The target is a group-specific protein from Bacillales.

Target sequence: MKTFYIGSSFRNIEQVHLVAQALIGEGFIHSYDWTRLESVQTVDELATIGEHEKNAIICSDSVIFILPLGKSSHVELGIALASQKPVYLYSQTDELFTLDHTSSFYHLEGIDRFVGPLDAFLDHLLKMLNISSKKD

Starting binder: SRKLTATEAIAALDELYDIMEAASDAGDHELALKAHRAMFRVVRQRRGEPGDEEEDDKKYNESTYLFLLQK

All structures and effects on binding described here are computed, and none has been tested by experiment.

## Trial 1: Position 43

What does p.Val43Tyr do in the binder's second helix, where valine rests against target Ile13? Predicted binding is about the same, so the starting design remains the reference. Tyrosine keeps Ile13, reaches target Glu14 and hydrogen-bonds to His17, but a longer reach does not necessarily mean a better fit.

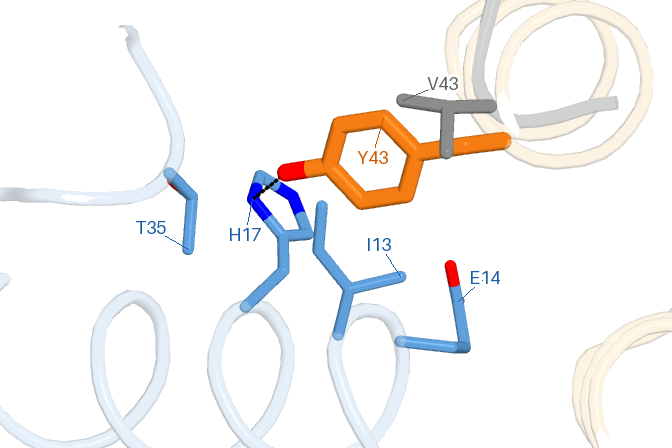
The p.Val43Tyr site with target Ile13, Glu14, His17 and Thr35, showing the old side chain in gray, the new one in orange and the target in blue. Dashes in these pictures mark polar contacts in a single prediction; some don't hold up in repeat predictions, and the text doesn't count them.

## Trial 2: Positions 58, 61 and 67

How does the binder take p.Lys58Leu, p.Asn61Gly and p.Phe67Leu? Lys58 grazes target Gln41, Asn61 hydrogen-bonds to it, and Phe67, in the fourth helix, lies against target Leu37, Val40, Leu46 and Ile49.

The variant is predicted to bind more weakly and is dropped. Positions 58 and 61 lose contact, and Leu67 reaches only Val40 and Leu46. Poorer coverage of this hydrophobic patch may contribute, as may the missing hydrogen bond.

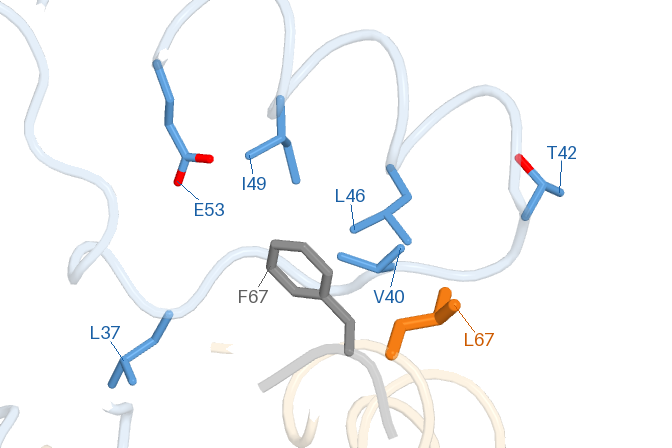
The p.Phe67Leu site among target Leu37, Val40, Leu46 and Ile49.

## Trial 3: Position 47

Does p.Arg47Gln matter, given that this second-helix arginine leans on target His17? The prediction hardly moves, and the reference stays. Glutamine only brushes His17, suggesting that close packing here contributes little.

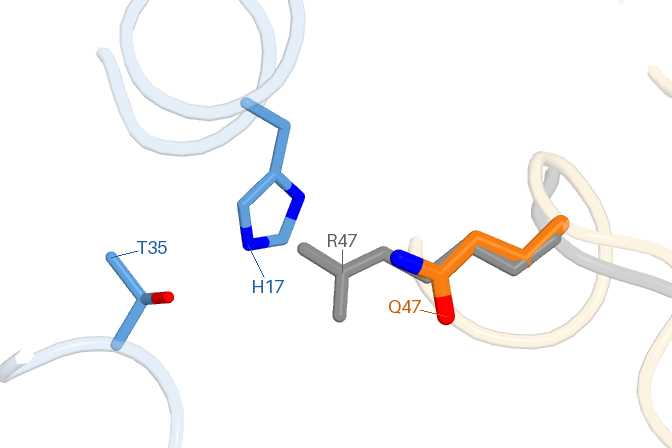
The p.Arg47Gln site beside target His17 and Thr35.

## Trial 4: Positions 10, 13 and 59

What follows from p.Ile10Leu, p.Leu13Lys and p.Lys59Ser? In the first helix, Ile10 touches target Glu14 and Gln15, and Leu13 meets target Ile13. Lys59, in the third, lies against target Glu38.

The predicted effect is strongly negative, and the variant is discarded. It cannot be placed reliably on the target, so its contacts are unknown. Putting a charge against hydrophobic Ile13 is a plausible cause, though untested alone.

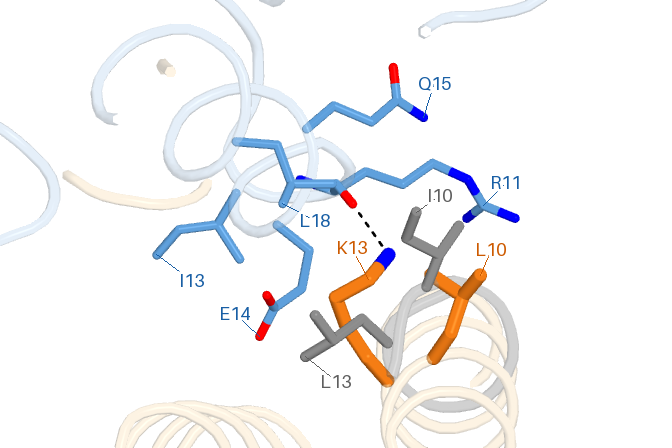
The p.Leu13Lys and p.Ile10Leu sites near target Ile13, Glu14 and Gln15.

## Trial 5: Positions 45, 62 and 68

What about p.Gln45Asn, p.Glu62Pro and p.Leu68Ile? Gln45 and Glu62 have no lasting target contact, while Leu68, in the fourth helix, touches target Phe10 and Leu37.

This combination comes out ahead in the prediction and becomes the reference. Ile68 keeps only Phe10, and the other new residues stay off the target. Elsewhere, binder Arg47 gains a hydrogen bond to target Thr35, while binder His36 leaves Phe10. These shifts do not clearly explain the gain, although proline might steady the start of the fourth helix.

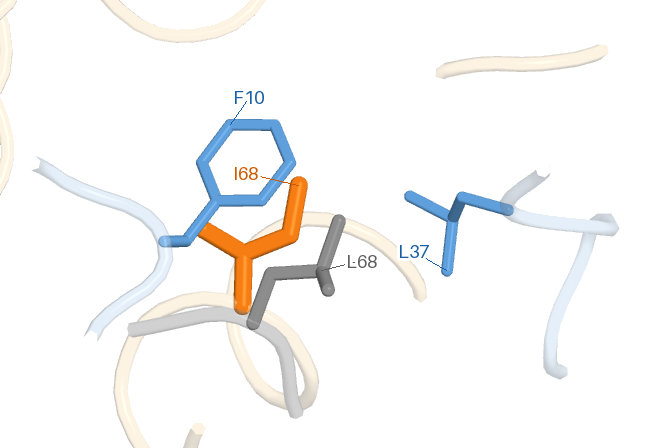
The p.Leu68Ile site with target Phe10 and Leu37.

## Trial 6: Position 9

How does p.Ala9Arg fare, where the first helix presents alanine to target Glu14? The modelled interaction gets weaker, so alanine stays. Arginine forms a salt bridge with Glu14, but binder Arg46 stops packing against that glutamate and Arg47 loses target His17 and Thr35. The long side chain probably disturbs its neighbors more than the charge pair repays.

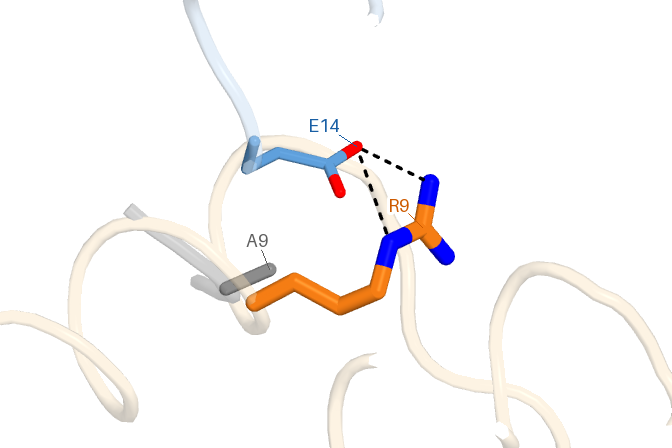
The p.Ala9Arg site facing target Glu14.

## Trial 7: Position 71

What happens with p.Lys71Leu at the binder's C-terminus? The lysine forms salt bridges with target Glu53 and Glu76, lies against Trp34 and hydrogen-bonds to Tyr5 and Ser73.

The variant scores far below the reference in the prediction and is set aside. No dependable binding arrangement emerges. Leucine cannot pair with the glutamates, so the lysine's charge likely anchors this end.

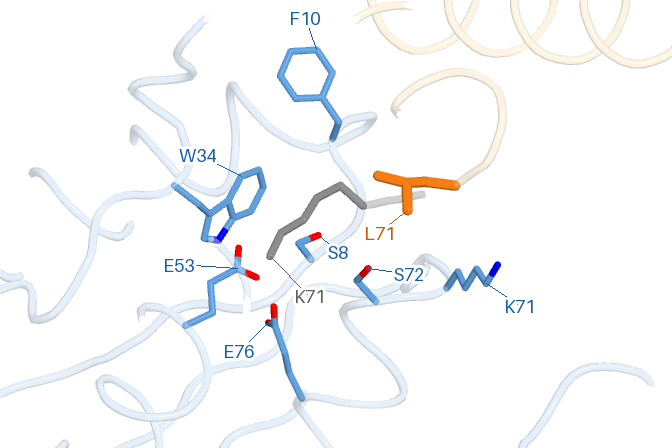
The p.Lys71Leu variant laid onto the earlier pose, near target Trp34, Glu53 and Glu76.

## Trial 8: Positions 47 and 49

Do p.Arg47Asn and p.Glu49Trp shift the balance? Arg47 contacts target His17 and Thr35 but sits near the like charge of target Arg36, with which the binder's loop residue Glu49 forms a salt bridge.

Predicted binding is essentially unchanged, and neither is kept. Asn47 hydrogen-bonds to target His17 and Gln21, while Trp49 lies against His17 and Arg36. New contacts and reduced repulsion may simply offset what is lost.

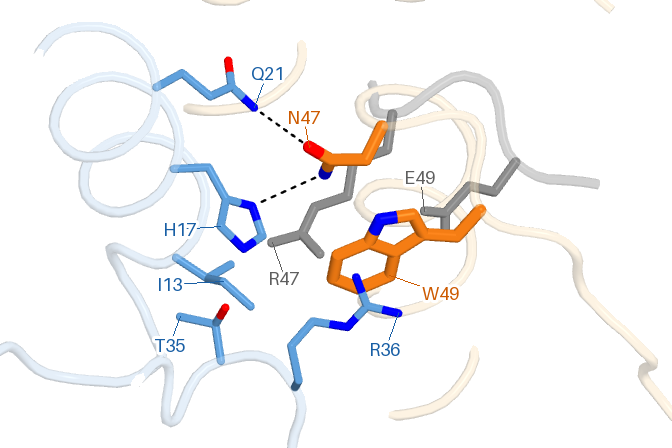
The p.Arg47Asn and p.Glu49Trp sites around target His17, Gln21, Thr35 and Arg36.

## Trial 9: Positions 17 and 43

What if p.Tyr17Gln accompanies p.Val43Tyr? Tyr17, in the first helix, rests on target Phe10 and Arg11, and Val43 on target Ile13.

The pair is predicted to bind much more weakly and goes no further. Gln17 keeps Arg11 but loses Phe10, while Tyr43 touches target Ile13 and His17 and hydrogen-bonds to Thr35. Since p.Val43Tyr alone was neutral in the starting design, suspicion falls on the loss of the ring at 17.

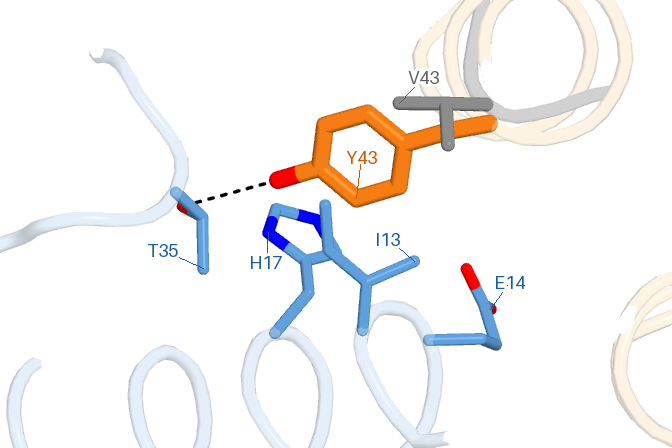
The p.Val43Tyr site with target Ile13, His17 and Thr35.

## Trial 10: Positions 40 and 68

Where do p.Phe40Met and p.Ile68Tyr lead, with both old residues touching target Phe10? The variant is predicted to bind more tightly and takes over as the reference.

Met40 retains Phe10. Tyr68 spans target Phe10, Trp34 and Leu37 and hydrogen-bonds to the backbone of the latter pair, while binder Met20 and His36 regain Phe10. Tyrosine seems suited to a hydrophobic site edged by backbone groups, but the mutations share the credit.

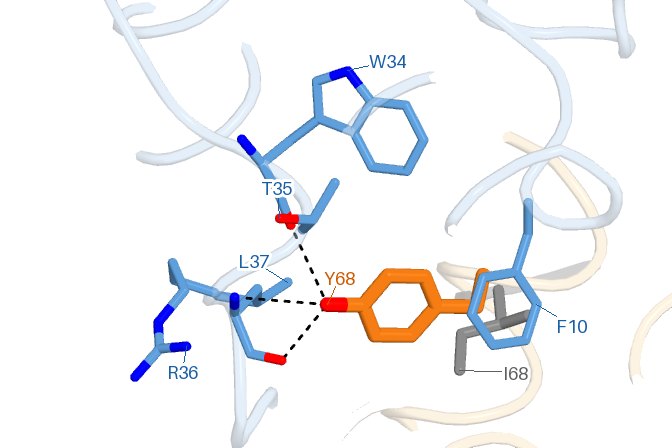
The p.Ile68Tyr site among target Phe10, Trp34, Thr35 and Leu37.

## Trial 11: Positions 9, 18 and 49

What comes of p.Ala9Met, p.Asp18Trp and p.Glu49Gln? Ala9 touches target Glu14, while Asp18 and Glu49 form salt bridges with target Arg11 and Arg36, respectively.

The modelled interaction gets much weaker, and the reference holds. Met9 still meets Glu14, but both salt bridges vanish, as does the backbone hydrogen bond between binder Asp14 and Arg11. Lost charge pairing and extra bulk at 9 could both be responsible.

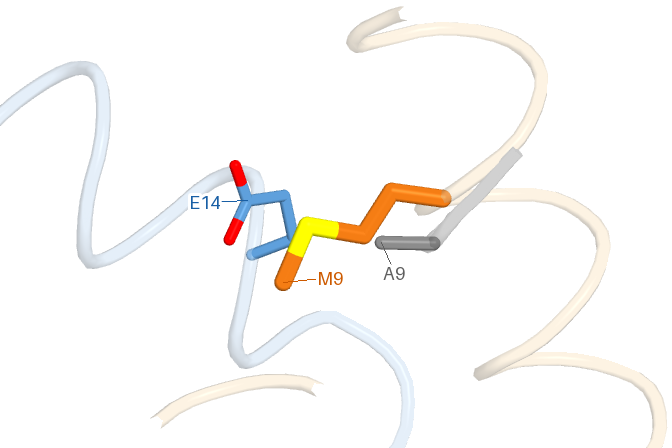
The p.Ala9Met site next to target Glu14.

## Trial 12: Positions 9 and 18

How do p.Ala9Val and p.Asp18Val compare, at the same contacts with target Glu14 and Arg11? They come out far behind the reference in the prediction and are not retained.

Val9 touches Glu14, but Val18 scarcely reaches Arg11. Binder Asp14 again loses its backbone hydrogen bond, and binder Leu13 leaves target Ile13. The first helix may sit less well, with the blame hard to divide.

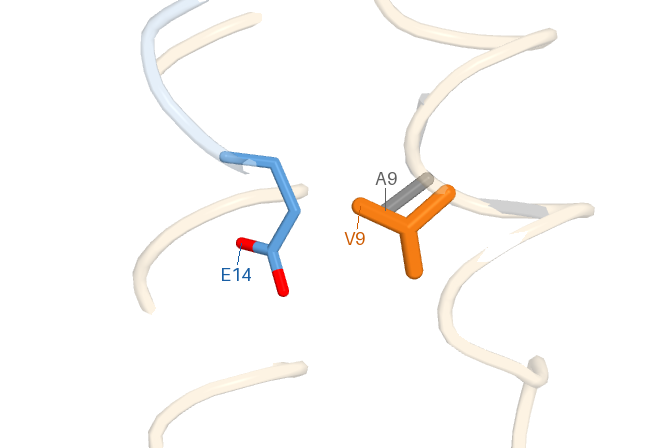
The p.Ala9Val site next to target Glu14.

## Trial 13: Position 39

What is the effect of p.Met39Ala, where the second helix meets target Phe10? The variant scores level with the reference in the prediction, and methionine stays. Alanine still touches the ring, so a long side chain seems unnecessary.

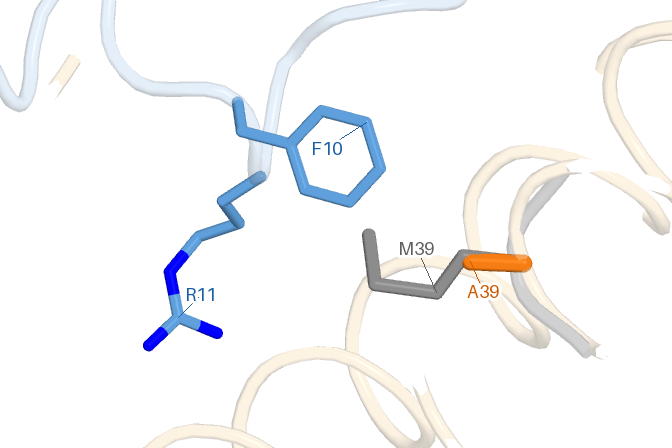
The p.Met39Ala site with target Phe10 and Arg11.

## Trial 14: Position 59

Does p.Lys59Arg make a difference, given that the lysine now forms a salt bridge with target Glu38? The predicted effect is negligible, leaving the reference in place. Arginine preserves both the packing and the bridge, so either positive residue appears to serve.

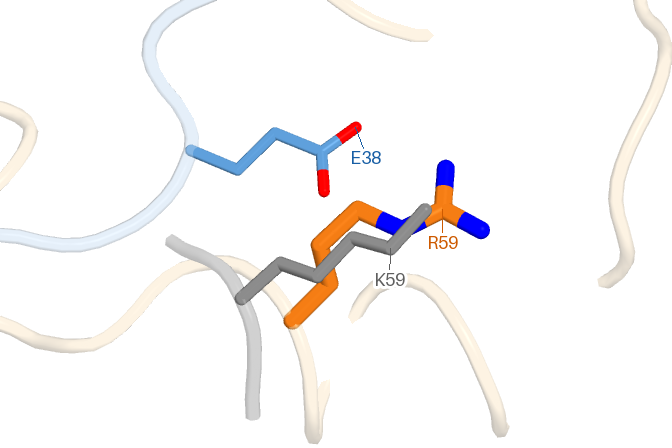
The p.Lys59Arg site facing target Glu38.

## Trial 15: Positions 47 and 59

And p.Arg47Tyr with p.Lys59Pro? Arg47 contacts target His17 and Thr35, and Lys59 pairs with target Glu38.

Here the predicted effect is sharply negative, and both are rejected. Tyr47 reaches target Glu14, His17 and Gln21, but Pro59 and binder Tyr60 are off Glu38, and binder Glu49 loses target Arg36. Proline may distort the third helix, though tyrosine's bulk could also be at fault.

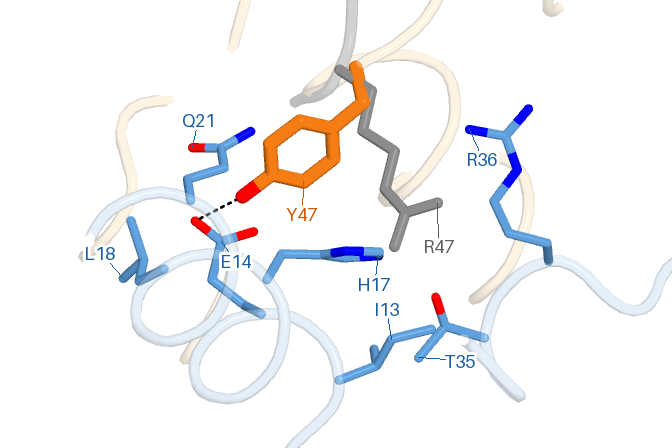
The p.Arg47Tyr site near target Glu14, His17, Gln21 and Arg36.

## Trial 16: Position 71

What does p.Lys71Asn do to the terminus that pairs with target Glu53 and Glu76? This variant is predicted to bind far more weakly, so lysine remains. Asparagine makes no lasting contact, the binder shifts, and hydrogen bonds to target Ser39 and Val40 disappear. Polarity alone seems insufficient: like leucine, asparagine lacks lysine's reach and charge.

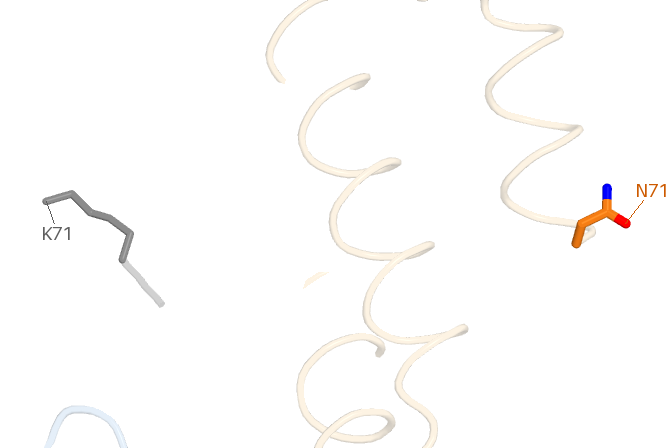
The p.Lys71Asn site with the old binder laid onto the new pose, and no target residue close enough to draw.

## Trial 17: Position 36

How does p.His36Phe play out, where the second helix touches target Phe10? The modelled interaction gets stronger, making this the new reference. Phenylalanine keeps the same partner, and a less polar ring probably suits it better. Elsewhere, binder Ala6 picks up target Leu18, and binder Phe67 reaches target Glu53.

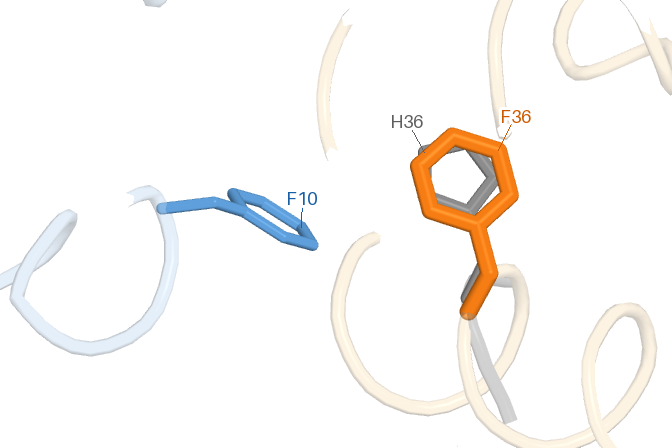
The p.His36Phe site against target Phe10.

## Trial 18: Positions 17, 47 and 60

What results from p.Tyr17Phe, p.Arg47Gly and p.Tyr60Asp? Tyr17 rests on target Phe10 and Arg11, Arg47 contacts His17 and Thr35, and the loop residue Tyr60 touches Glu38.

The prediction is about even, and the reference stands. Phe17 keeps both partners, while Gly47 and Asp60 lose theirs. The contacts at 47 and 60 look dispensable, unless the mutations offset one another.

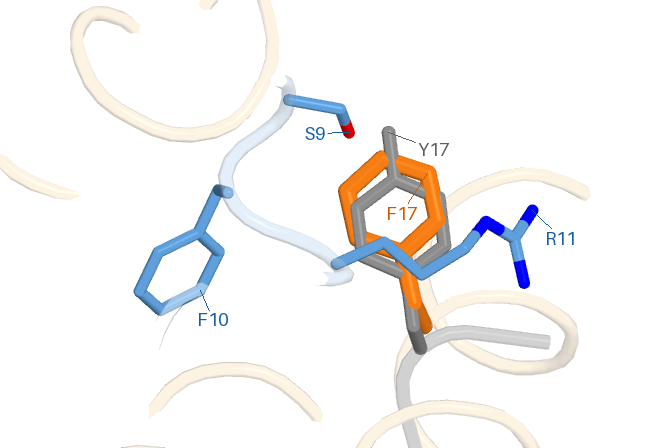
The p.Tyr17Phe site with target Ser9, Phe10 and Arg11.

## Trial 19: Position 17

What does p.Tyr17Phe do alone, at that contact with target Phe10 and Arg11? Predicted binding is again similar, and tyrosine is retained. Phenylalanine covers the same residues, suggesting that the ring does the work and the hydroxyl adds little.

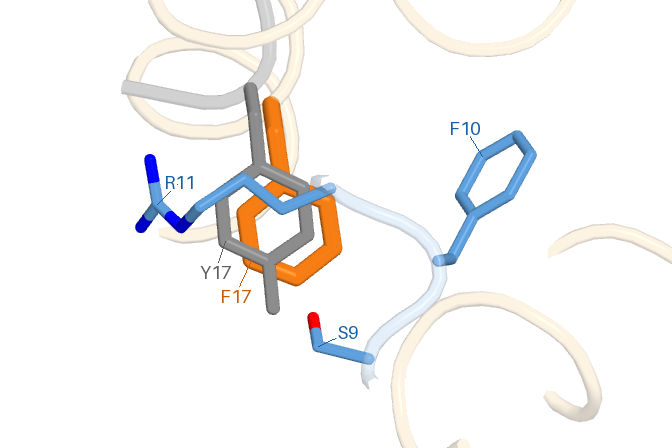
The p.Tyr17Phe site on its own, beside target Ser9, Phe10 and Arg11.

## What the target wants

The best design comes from trial 17 and is predicted to bind much more tightly than the start, with a confidently modelled interface. It carries p.His36Phe, p.Phe40Met, p.Gln45Asn, p.Glu62Pro and p.Leu68Tyr.

Final binder: SRKLTATEAIAALDELYDIMEAASDAGDHELALKAFRAMMRVVRNRRGEPGDEEEDDKKYNPSTYLFYLQK

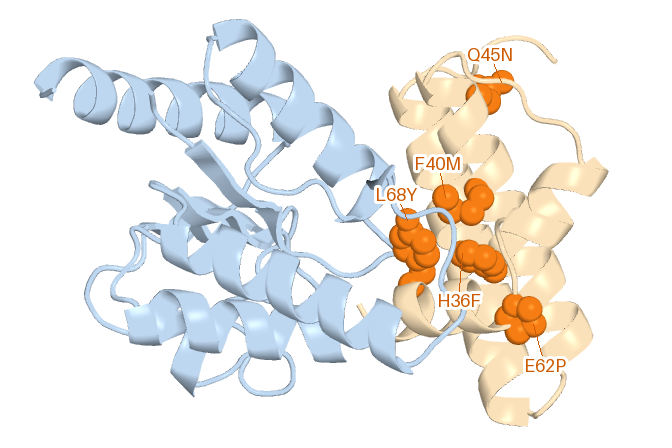
The final complex, with the target pale blue, the binder pale orange and side chains that differ from the start as orange spheres.

The predictions favor a hydrophobic surround for target Phe10: an aromatic ring at binder position 17, phenylalanine at 36 and, as a pair, Met40 and Tyr68, whose hydroxyl can reach the target's backbone. They also support keeping binder Leu13 against target Ile13 and binder Phe67 on the patch around target Leu37, though both were changed only in combinations.

Charge pairing appears to carry the rest. The clearest case is binder Lys71 with target Glu53 and Glu76. Binder Asp14, Asp18 and Glu21 face target Arg11, and either lysine or arginine at 59 suits target Glu38.

Binder positions 39, 43 and 47 tolerate some substitutions, but extra contacts there bring no predicted gain. The models argue against enlarging Ala9 or neutralizing Lys71 and, less directly, against removing the acid at 18, placing a charge at 13 or putting proline at 59.